# Minibinder mutations against a TusA family sulfurtransferase

The target is a sulfurtransferase TusA family protein from Kordiimonas.

Target sequence: MPKSDLSQPLDLRGAFCPMAFVKTKIHLDSLSSGDTTSIIYEDIPSNEPLVRSIQSLGHKIISKTAFEPTSPAPPAGIKTESQTNSYVQLTLLKIEVNR

Starting binder: SLEELALRIADLAAERIRGLEPRKRRIFAKYGVKAEVGLAEALARLVANPGRMTAEEVAEEIMRRYIGEEDRELREALREIAEAMLDIYEELMQ

Predicted starting complex, target first:
């Protein structure tokens, strides 16, 4: 089944609270009640309350799943930057806007 | 669009305040979503009607409207974020 590209997920990689939530709210406010959307965020302690915060706005969480990045593990190769930035567990959150 | 401008300001503000993140994570978690909703509403207002408030007035309004209690550290964190958002807005509109 071909995948629809009619809506792109909001990508919060590199973002953290409070601004991760600020961006999320702005994004969700741009949608209509009944719409669905997705966000991708880093599974780090600062983002732990994000789901609860979205629910406090009245929206419904449809699913919360691990998001697999498409980047492979670094090959036996060049390390031009810190390794500490390479592998952050990501979450894909699917939301139904409810207002 | 105003939404795109608000999102860009949020991105740039996050970068500008990165050095404050550890303290802000602890204080913001204490208040759940309240302070963050206040920030989102303040940013939406800033892009729609710029030049109306100083950073201190923004922080005071958020504390009053969304928090309802005193917290000097939260107020200061909100003021610093508001200042970043206002400064970035002026830079982008030059």
């Amino acid at each position: 089944m071909p995948k629809s590209d009619l809506s792109q997920p909001l990508d919060l990689r590199g973002a953290f609270c409070p601004m991760a939530f600020v961006k999320t709210k702005i994004h969700l406010d741009s949608l209509s009640s009944g719409d669905t959307t997705s966000i991708i965020y880093e599974d780090i302690p600062s983002n732990e309350p994000l789901v609860r915060s979205i629910q406090s706005l009245g929206h419904k969480i449809i699913s919360k799943t691990a998001f697999e990045p498409t980047s492979p593990a670094p090959p036996a190769g060049i390390k031009t930057e810190s390794q500490t930035n390479s592998y952050v567990q990501l979450t894909l959150l699917k939301i139904e806007v409810n207002r | 669009s105003l939404e795109e401008l608000a999102l860009r300001i949020a991105d740039l503000a996050a970068e500008r305040i990165r050095g404050l993140e550890p303290r802000k994570r602890r204080i913001f978690a204490k208040y759940g979503v309240k302070a963050e909703v206040g920030l989102a509403e303040a940013l939406a207002r800033l892009v729609a009607n710029p030049g109306r408030m100083t950073a201190e007035e923004v922080a005071e309004e958020i504390m009053r409207r969304y928090i309802g209690e005193e917290d000097r550290e939260l107020r200061e964190a909100l003021r610093e974020i508001a200042e970043a958002m206002l400064d970035i807005y002026e830079e982008l509109m030059q």

All structures and binding effects described here are predicted by computation rather than measured.

## Helices 1 and 3 against the target's helical face

Trial 1 puts leucine in place of binder Ala14 and histidine in place of Val33. Put simply, the variant is predicted to stick about as tightly as the baseline, the best design so far. Leu14 keeps the contact with target Met19 and adds Ala15 and Phe16. His33 stays against target Phe21, reaches Pro49 and hydrogen-bonds to Ser53. The extra contacts bring no clear benefit, and neither mutation is kept.

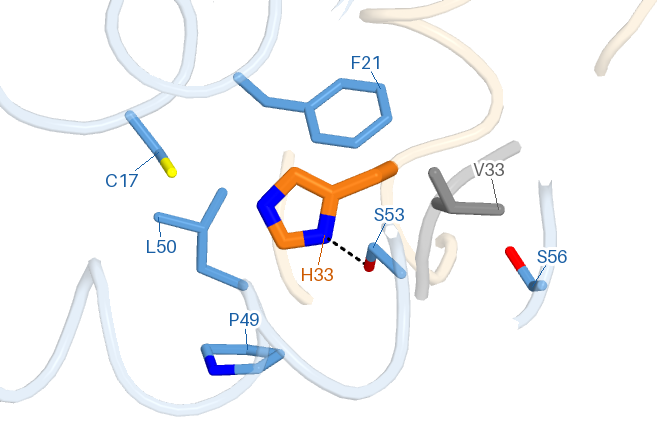
Histidine (orange) in place of binder Val33 (gray), with target residues including Phe21, Pro49 and Ser53 in blue. The close-ups each come from a single predicted structure, whose polar contacts are dashed; some don't hold up in repeat predictions, and the text doesn't count them.

Trial 2 puts serine in place of binder Asp11 and leucine in place of Ala40. Against the target, this variant is predicted to perform far worse than the baseline, and it is dropped. Asp11 forms a salt bridge with target Lys23, while Ala40 nestles against target Val22 and Lys25. The variant cannot be placed reliably, so lost charge pairing and crowding are only possible explanations.

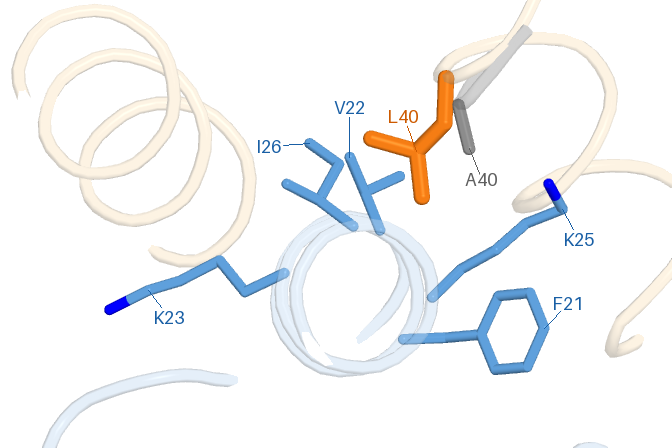
Leucine in place of binder Ala40, overlaid on the earlier pose near target Val22, Lys25 and Ile26.

Trial 3 combines proline in place of binder Asp11 with leucine in place of Ala40. The result is expected to be a far worse binder than the baseline, which stands. Again no dependable pose emerges. Proline cannot pair with target Lys23 and tends to disrupt helices, although the leucine shared with trial 2 is also a suspect.

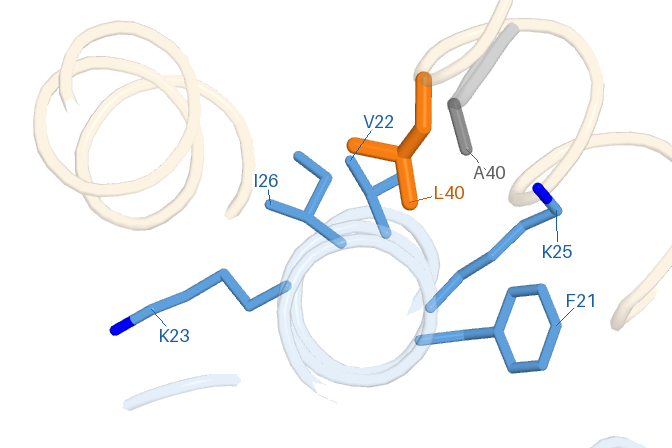
Leucine in place of binder Ala40, with this variant superimposed on the earlier pose beside target Phe21, Val22 and Lys25.

Trial 4 puts leucine in place of binder Glu3 and valine in place of Glu36. Due to these mutations, the modelled interaction is severely undermined, and both are discarded. In the baseline, Glu3 hydrogen-bonds to target Ser30 and Glu36 lies across target Pro18 and Phe21. Leucine cannot make that bond and valine has less reach, but the variant's placement is too uncertain to show which matters.

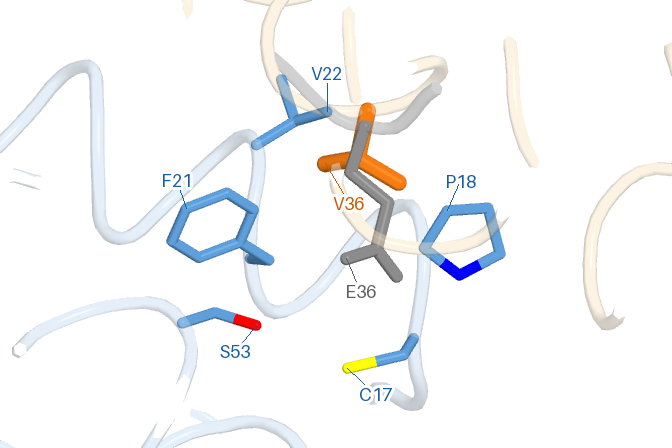
Valine in place of binder Glu36, with target Pro18, Phe21 and Val22.

## The Phe16 loop and the surrounding helices

Trial 5 puts tyrosine in place of binder Arg18 and valine in place of Glu21. When these are introduced, the predicted complex is about as tight as before. Tyr18 rests on target Phe16 as the arginine does, but Val21 only grazes target Phe16 and Cys17, and binder Arg25 leaves the ring. A more hydrophobic surface here offers no evident advantage, so the baseline stays.

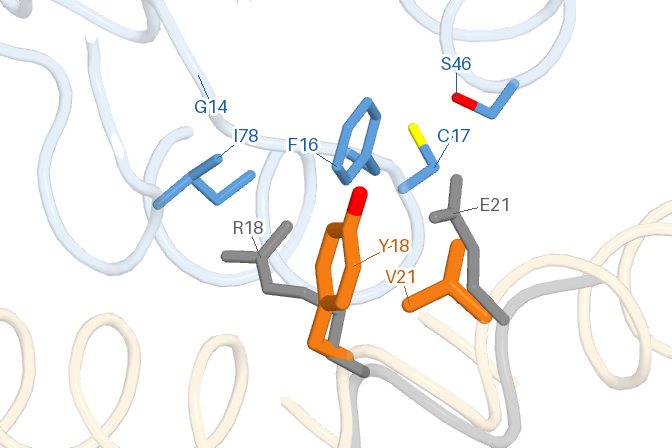
Tyrosine and valine in place of binder Arg18 and Glu21, near target Phe16, Cys17 and Ser46.

Trial 6 puts valine in place of binder Leu7, serine in place of Ala14 and asparagine in place of Met85. Put simply, these are predicted to make the binder stick far less tightly, and none is kept. Leu7 covers target Lys23 and Ile26, Ala14 meets target Met19, and Met85 brushes that same methionine. Smaller or more polar replacements may erode this hydrophobic packing, though no trustworthy pose confirms it.

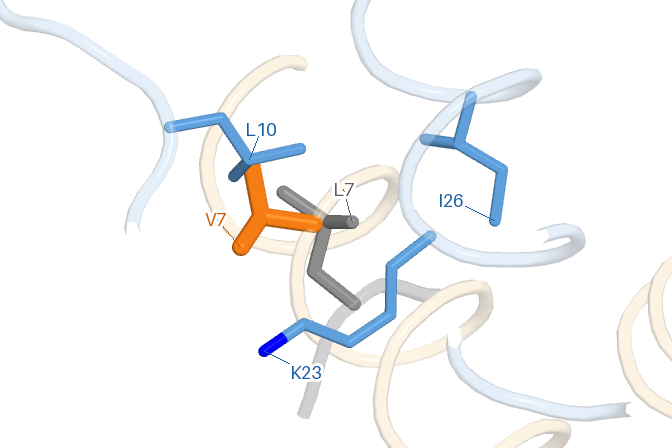
Valine in place of binder Leu7, overlaid on the earlier pose with target Leu10, Lys23 and Ile26.

Trial 7 puts lysine in place of binder Val33 and aspartate in place of Glu60. Against the target, the variant is computed to perform far worse than the baseline and is set aside. Val33 lies against target Phe21 and Ser53, whereas Glu60 has no stable target contact. A charge beside the aromatic ring may be costly, but the new pose is unresolved and the mutations are not tested separately.

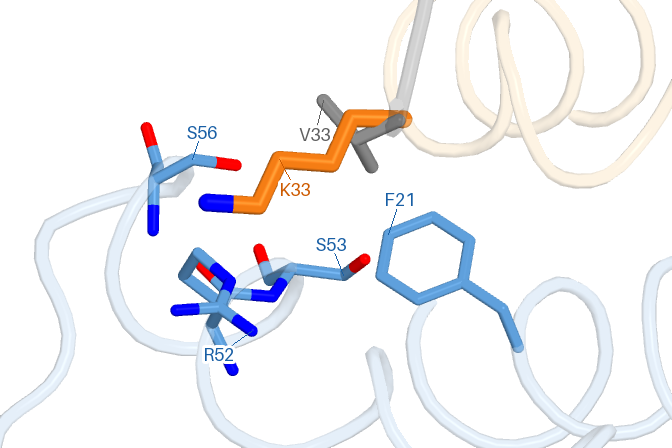
Lysine in place of binder Val33, overlaid on the earlier pose near target Phe21, Arg52 and Ser53.

Trial 8 puts arginine in place of binder Glu3 and tyrosine in place of Lys24. This variant is predicted to be a better binder than the baseline, and both mutations are carried forward. Arg3 retains the hydrogen bond to target Ser30 and adds one to His27. Tyr24 lightly touches target Pro18, where the lysine has no steady partner. Binder Ile17 also gains target Phe16 as binder Arg25 loses it, and binder Glu21 hydrogen-bonds to target Ser46. The benefit could come from either region.

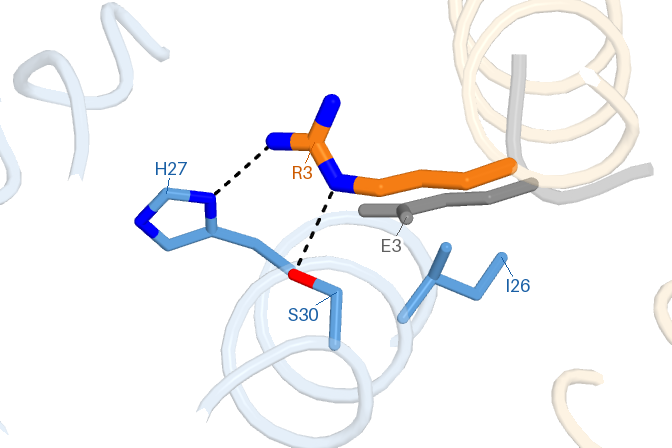
Arginine in place of binder Glu3, with target Ile26, His27 and Ser30.

## Helices 2 and 3 around target Pro18, Phe21 and Ser46

Trial 9 puts alanine in place of binder Asp11 and tyrosine in place of Glu36. With these mutations, the predicted interaction is essentially undisturbed, and the baseline holds. Ala11 gives up the salt bridge to target Lys23, while Tyr36 keeps target Pro18 and Phe21 and adds Cys17 and Pro49. Either a gain offsets a loss or neither matters much. The salt bridge appears dispensable in this combination.

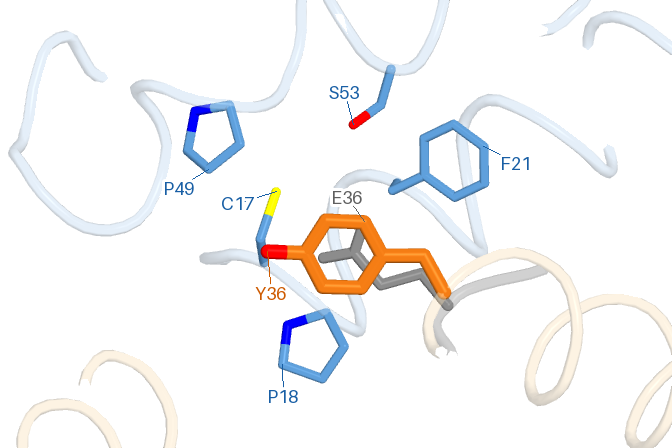
Tyrosine in place of binder Glu36, among target Cys17, Pro18, Phe21 and Pro49.

Trial 10 puts glutamine in place of binder Val33, phenylalanine in place of Glu36 and leucine in place of Ala40. When these are introduced, the modelled complex is weaker, so none is retained. Phe36 spreads over more of the target and Leu40 reaches target Ile26, but Gln33 loses target Phe21. Binder Glu41 also loses its salt bridge to target Lys25, and binder Ala6 and Ala10 lose contact. Bulk at position 40 may hold neighbouring residues off the surface.

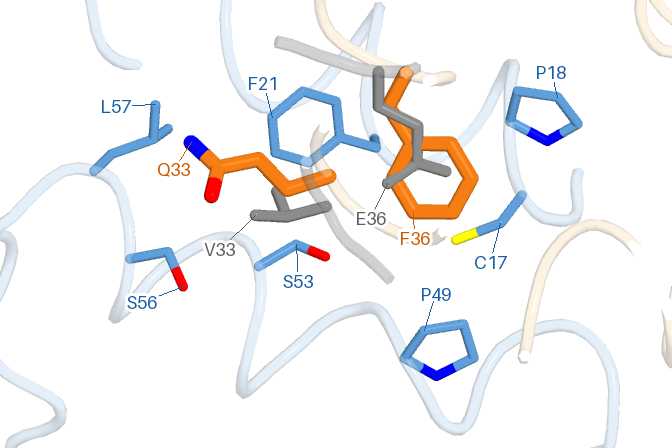
Phenylalanine and glutamine in place of binder Glu36 and Val33, near target Pro18, Phe21 and Ser53.

Trial 11 puts glutamate in place of binder Arg25 and alanine in place of Glu36. Put simply, the pair is expected to make the binder stick far less tightly, and it is rejected. Glu25 keeps target Ser46 but loses Pro45, and Ala36 keeps target Phe21 but loses Pro18. Binder Glu21 also parts from target Ser46, and binder Val37 from target Phe21. Charge reversal and thinner packing may both contribute.

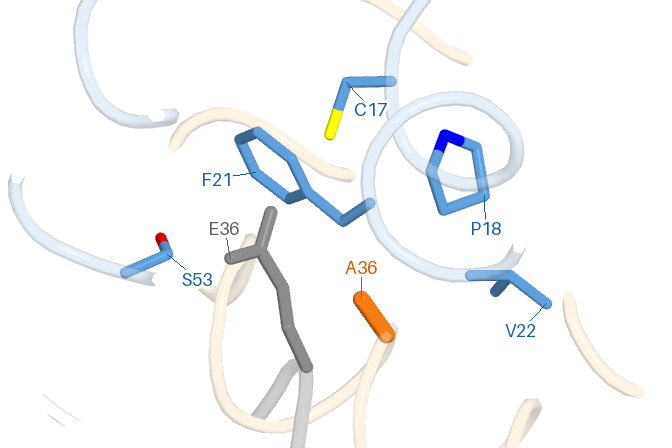
Alanine in place of binder Glu36, with target Cys17, Pro18 and Phe21.

Trial 12 puts proline in place of binder Glu21 and arginine in place of Lys30. Against the target, this variant is predicted to perform worse than the baseline and is dropped. Pro21 lacks the glutamate's contact with target Phe16 and its hydrogen bond to Ser46, and binder Ile17 slips off Phe16 too. Position 30 has no lasting target contact in either form, making proline the likelier cause.

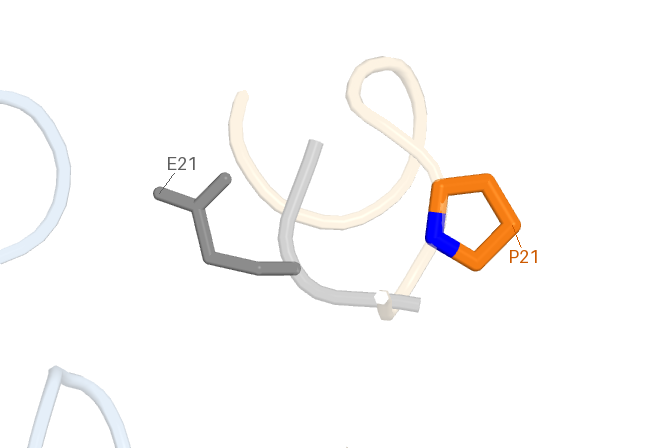
Proline in place of binder Glu21, with the old binder overlaid on the new pose and no target residue close enough to draw.

## The target helix from Met19 to Ser30

Trial 13 puts asparagine in place of binder Ala10 and isoleucine in place of Leu43. The variant is computed to be about as good a binder as the baseline, which remains. Position 10 trades target Lys23 for Met19 and Val22, including a hydrogen bond to the Met19 backbone. Ile43 only skims target Val22 and Ile26, whereas leucine sits against Ile26, so the changes may cancel.

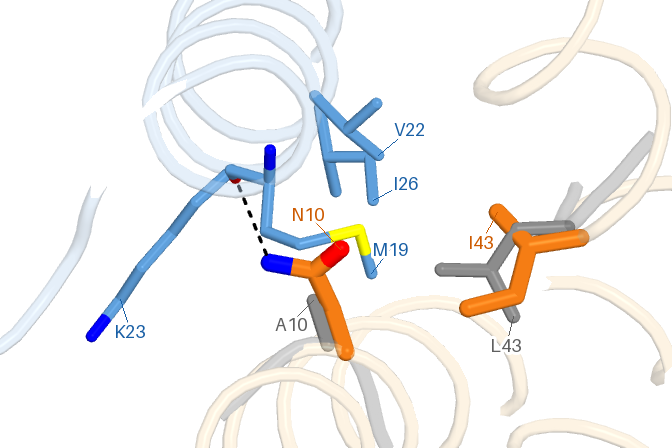
Asparagine and isoleucine in place of binder Ala10 and Leu43, with target Met19, Val22, Lys23 and Ile26.

Trial 14 puts valine in place of binder Ala13 and arginine in place of Lys30. Due to this pair, the predicted interaction is reinforced, and both join the baseline. Val13 turns a glancing touch on target Met19 into proper packing, while Arg30 still has no steady target partner. Better hydrophobic cover of the methionine is the plausible reason, although valine is not tested alone.

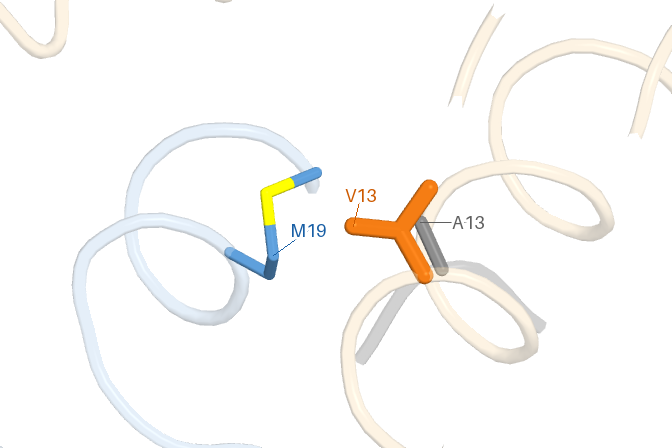
Valine in place of binder Ala13, beside target Met19.

Trial 15 puts histidine in place of binder Arg3 and isoleucine in place of Ala40. When these are introduced, the computed complex is far weaker, and neither is kept. His3 touches target Ser30 but lacks arginine's hydrogen bonds to His27 and Ser30 and its contact with target Leu6. Ile40 gains target Phe21 as binder Val37 loses it. As in trial 10, binder Glu41 loses its salt bridge to target Lys25, again suggesting crowding.

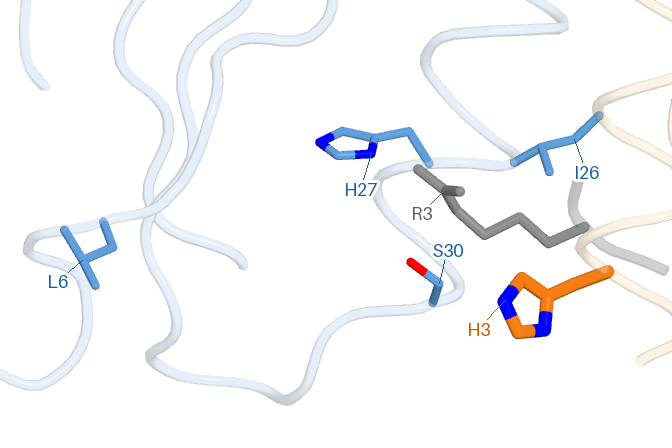
Histidine in place of binder Arg3, near target Leu6, His27 and Ser30.

Trial 16 puts serine in place of binder Leu20, lysine in place of Ala44 and valine in place of Ile88. Put simply, these are predicted to make the binder stick more tightly, and all are carried forward. Unlike alanine, Lys44 reaches the target, lying against Ile26 and forming a salt bridge with Asp29, despite the like charge of target Lys25 nearby. Binder Val37 also gains contact with that target lysine. Positions 20 and 88 have no steady target contacts, so Lys44 is the likeliest contributor, though it is not isolated.

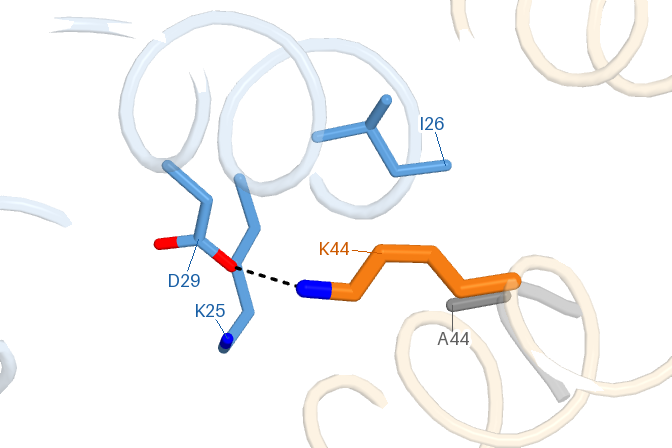
Lysine in place of binder Ala44, with target Lys25, Ile26 and Asp29.

Trial 17 puts threonine in place of binder Glu21 and lysine in place of Val37. Against the target, the variant is expected to perform worse than the baseline and is not adopted. Thr21 keeps target Phe16 but loses the hydrogen bond to Ser46. Lys37 exchanges target Phe21 for Leu57 and stays beside target Lys25. The missing bond, the lost ring contact or the added positive charge could each be responsible.

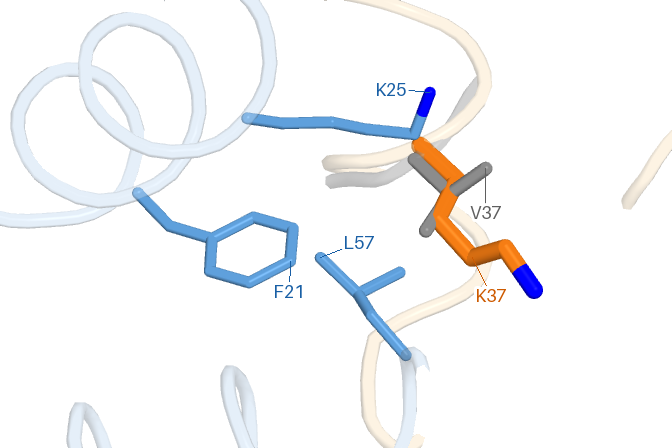
Lysine in place of binder Val37, with target Phe21, Lys25 and Leu57.

## The whole interface

The best design overall comes from trial 16 and is predicted to bind far better than the start, with a confidently modelled interface. It carries Arg3, Val13, Ser20, Tyr24, Arg30, Lys44 and Val88.

Final binder: SLRELALRIADLVAERIRGSEPRYRRIFARYGVKAEVGLAEALKRLVANPGRMTAEEVAEEIMRRYIGEEDRELREALREIAEAMLDVYEELMQ

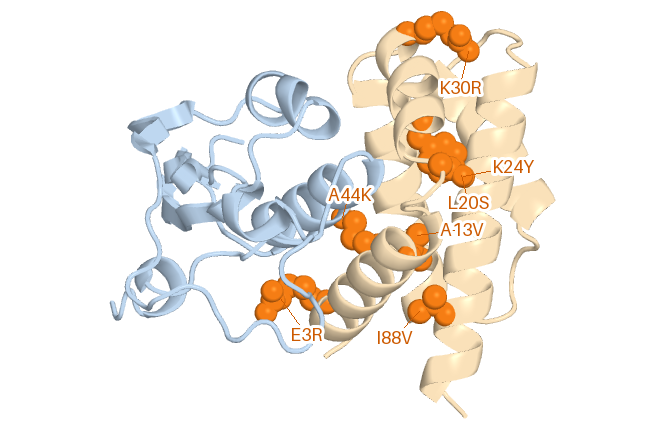
The final complex, with the target pale blue, the binder pale orange and side chains that differ from the start as orange spheres.

The predictions favor a closely fitted hydrophobic centre. Binder Val13, Ala14 and Met85 surround target Met19, and binder Ile17 covers target Phe16. Binder Phe28 and Leu39 meet target Pro18, Val33 and Val37 meet target Phe21, and Leu7 and Leu43 meet target Ile26. Binder position 40 appears to need a small residue, since every variant with leucine or isoleucine there fares worse, although always alongside other mutations.

Around that centre, they favor long polar side chains: binder Glu21 and Arg25 toward target Ser46, Glu41 toward target Lys25, and Lys44 toward target Asp29. Binder Arg3 belongs to a favorable pair, but its hydrogen bonds are not among the final model's steady contacts. Histidine at binder position 33 and tyrosine at 36 are tolerated in the combinations tried.

The combined mutations argue against lysine at binder positions 33 and 37, short side chains at 36, and replacements of Glu21 with proline or threonine. Extra contacts alone do not ensure tighter predicted binding, particularly when they displace existing ones.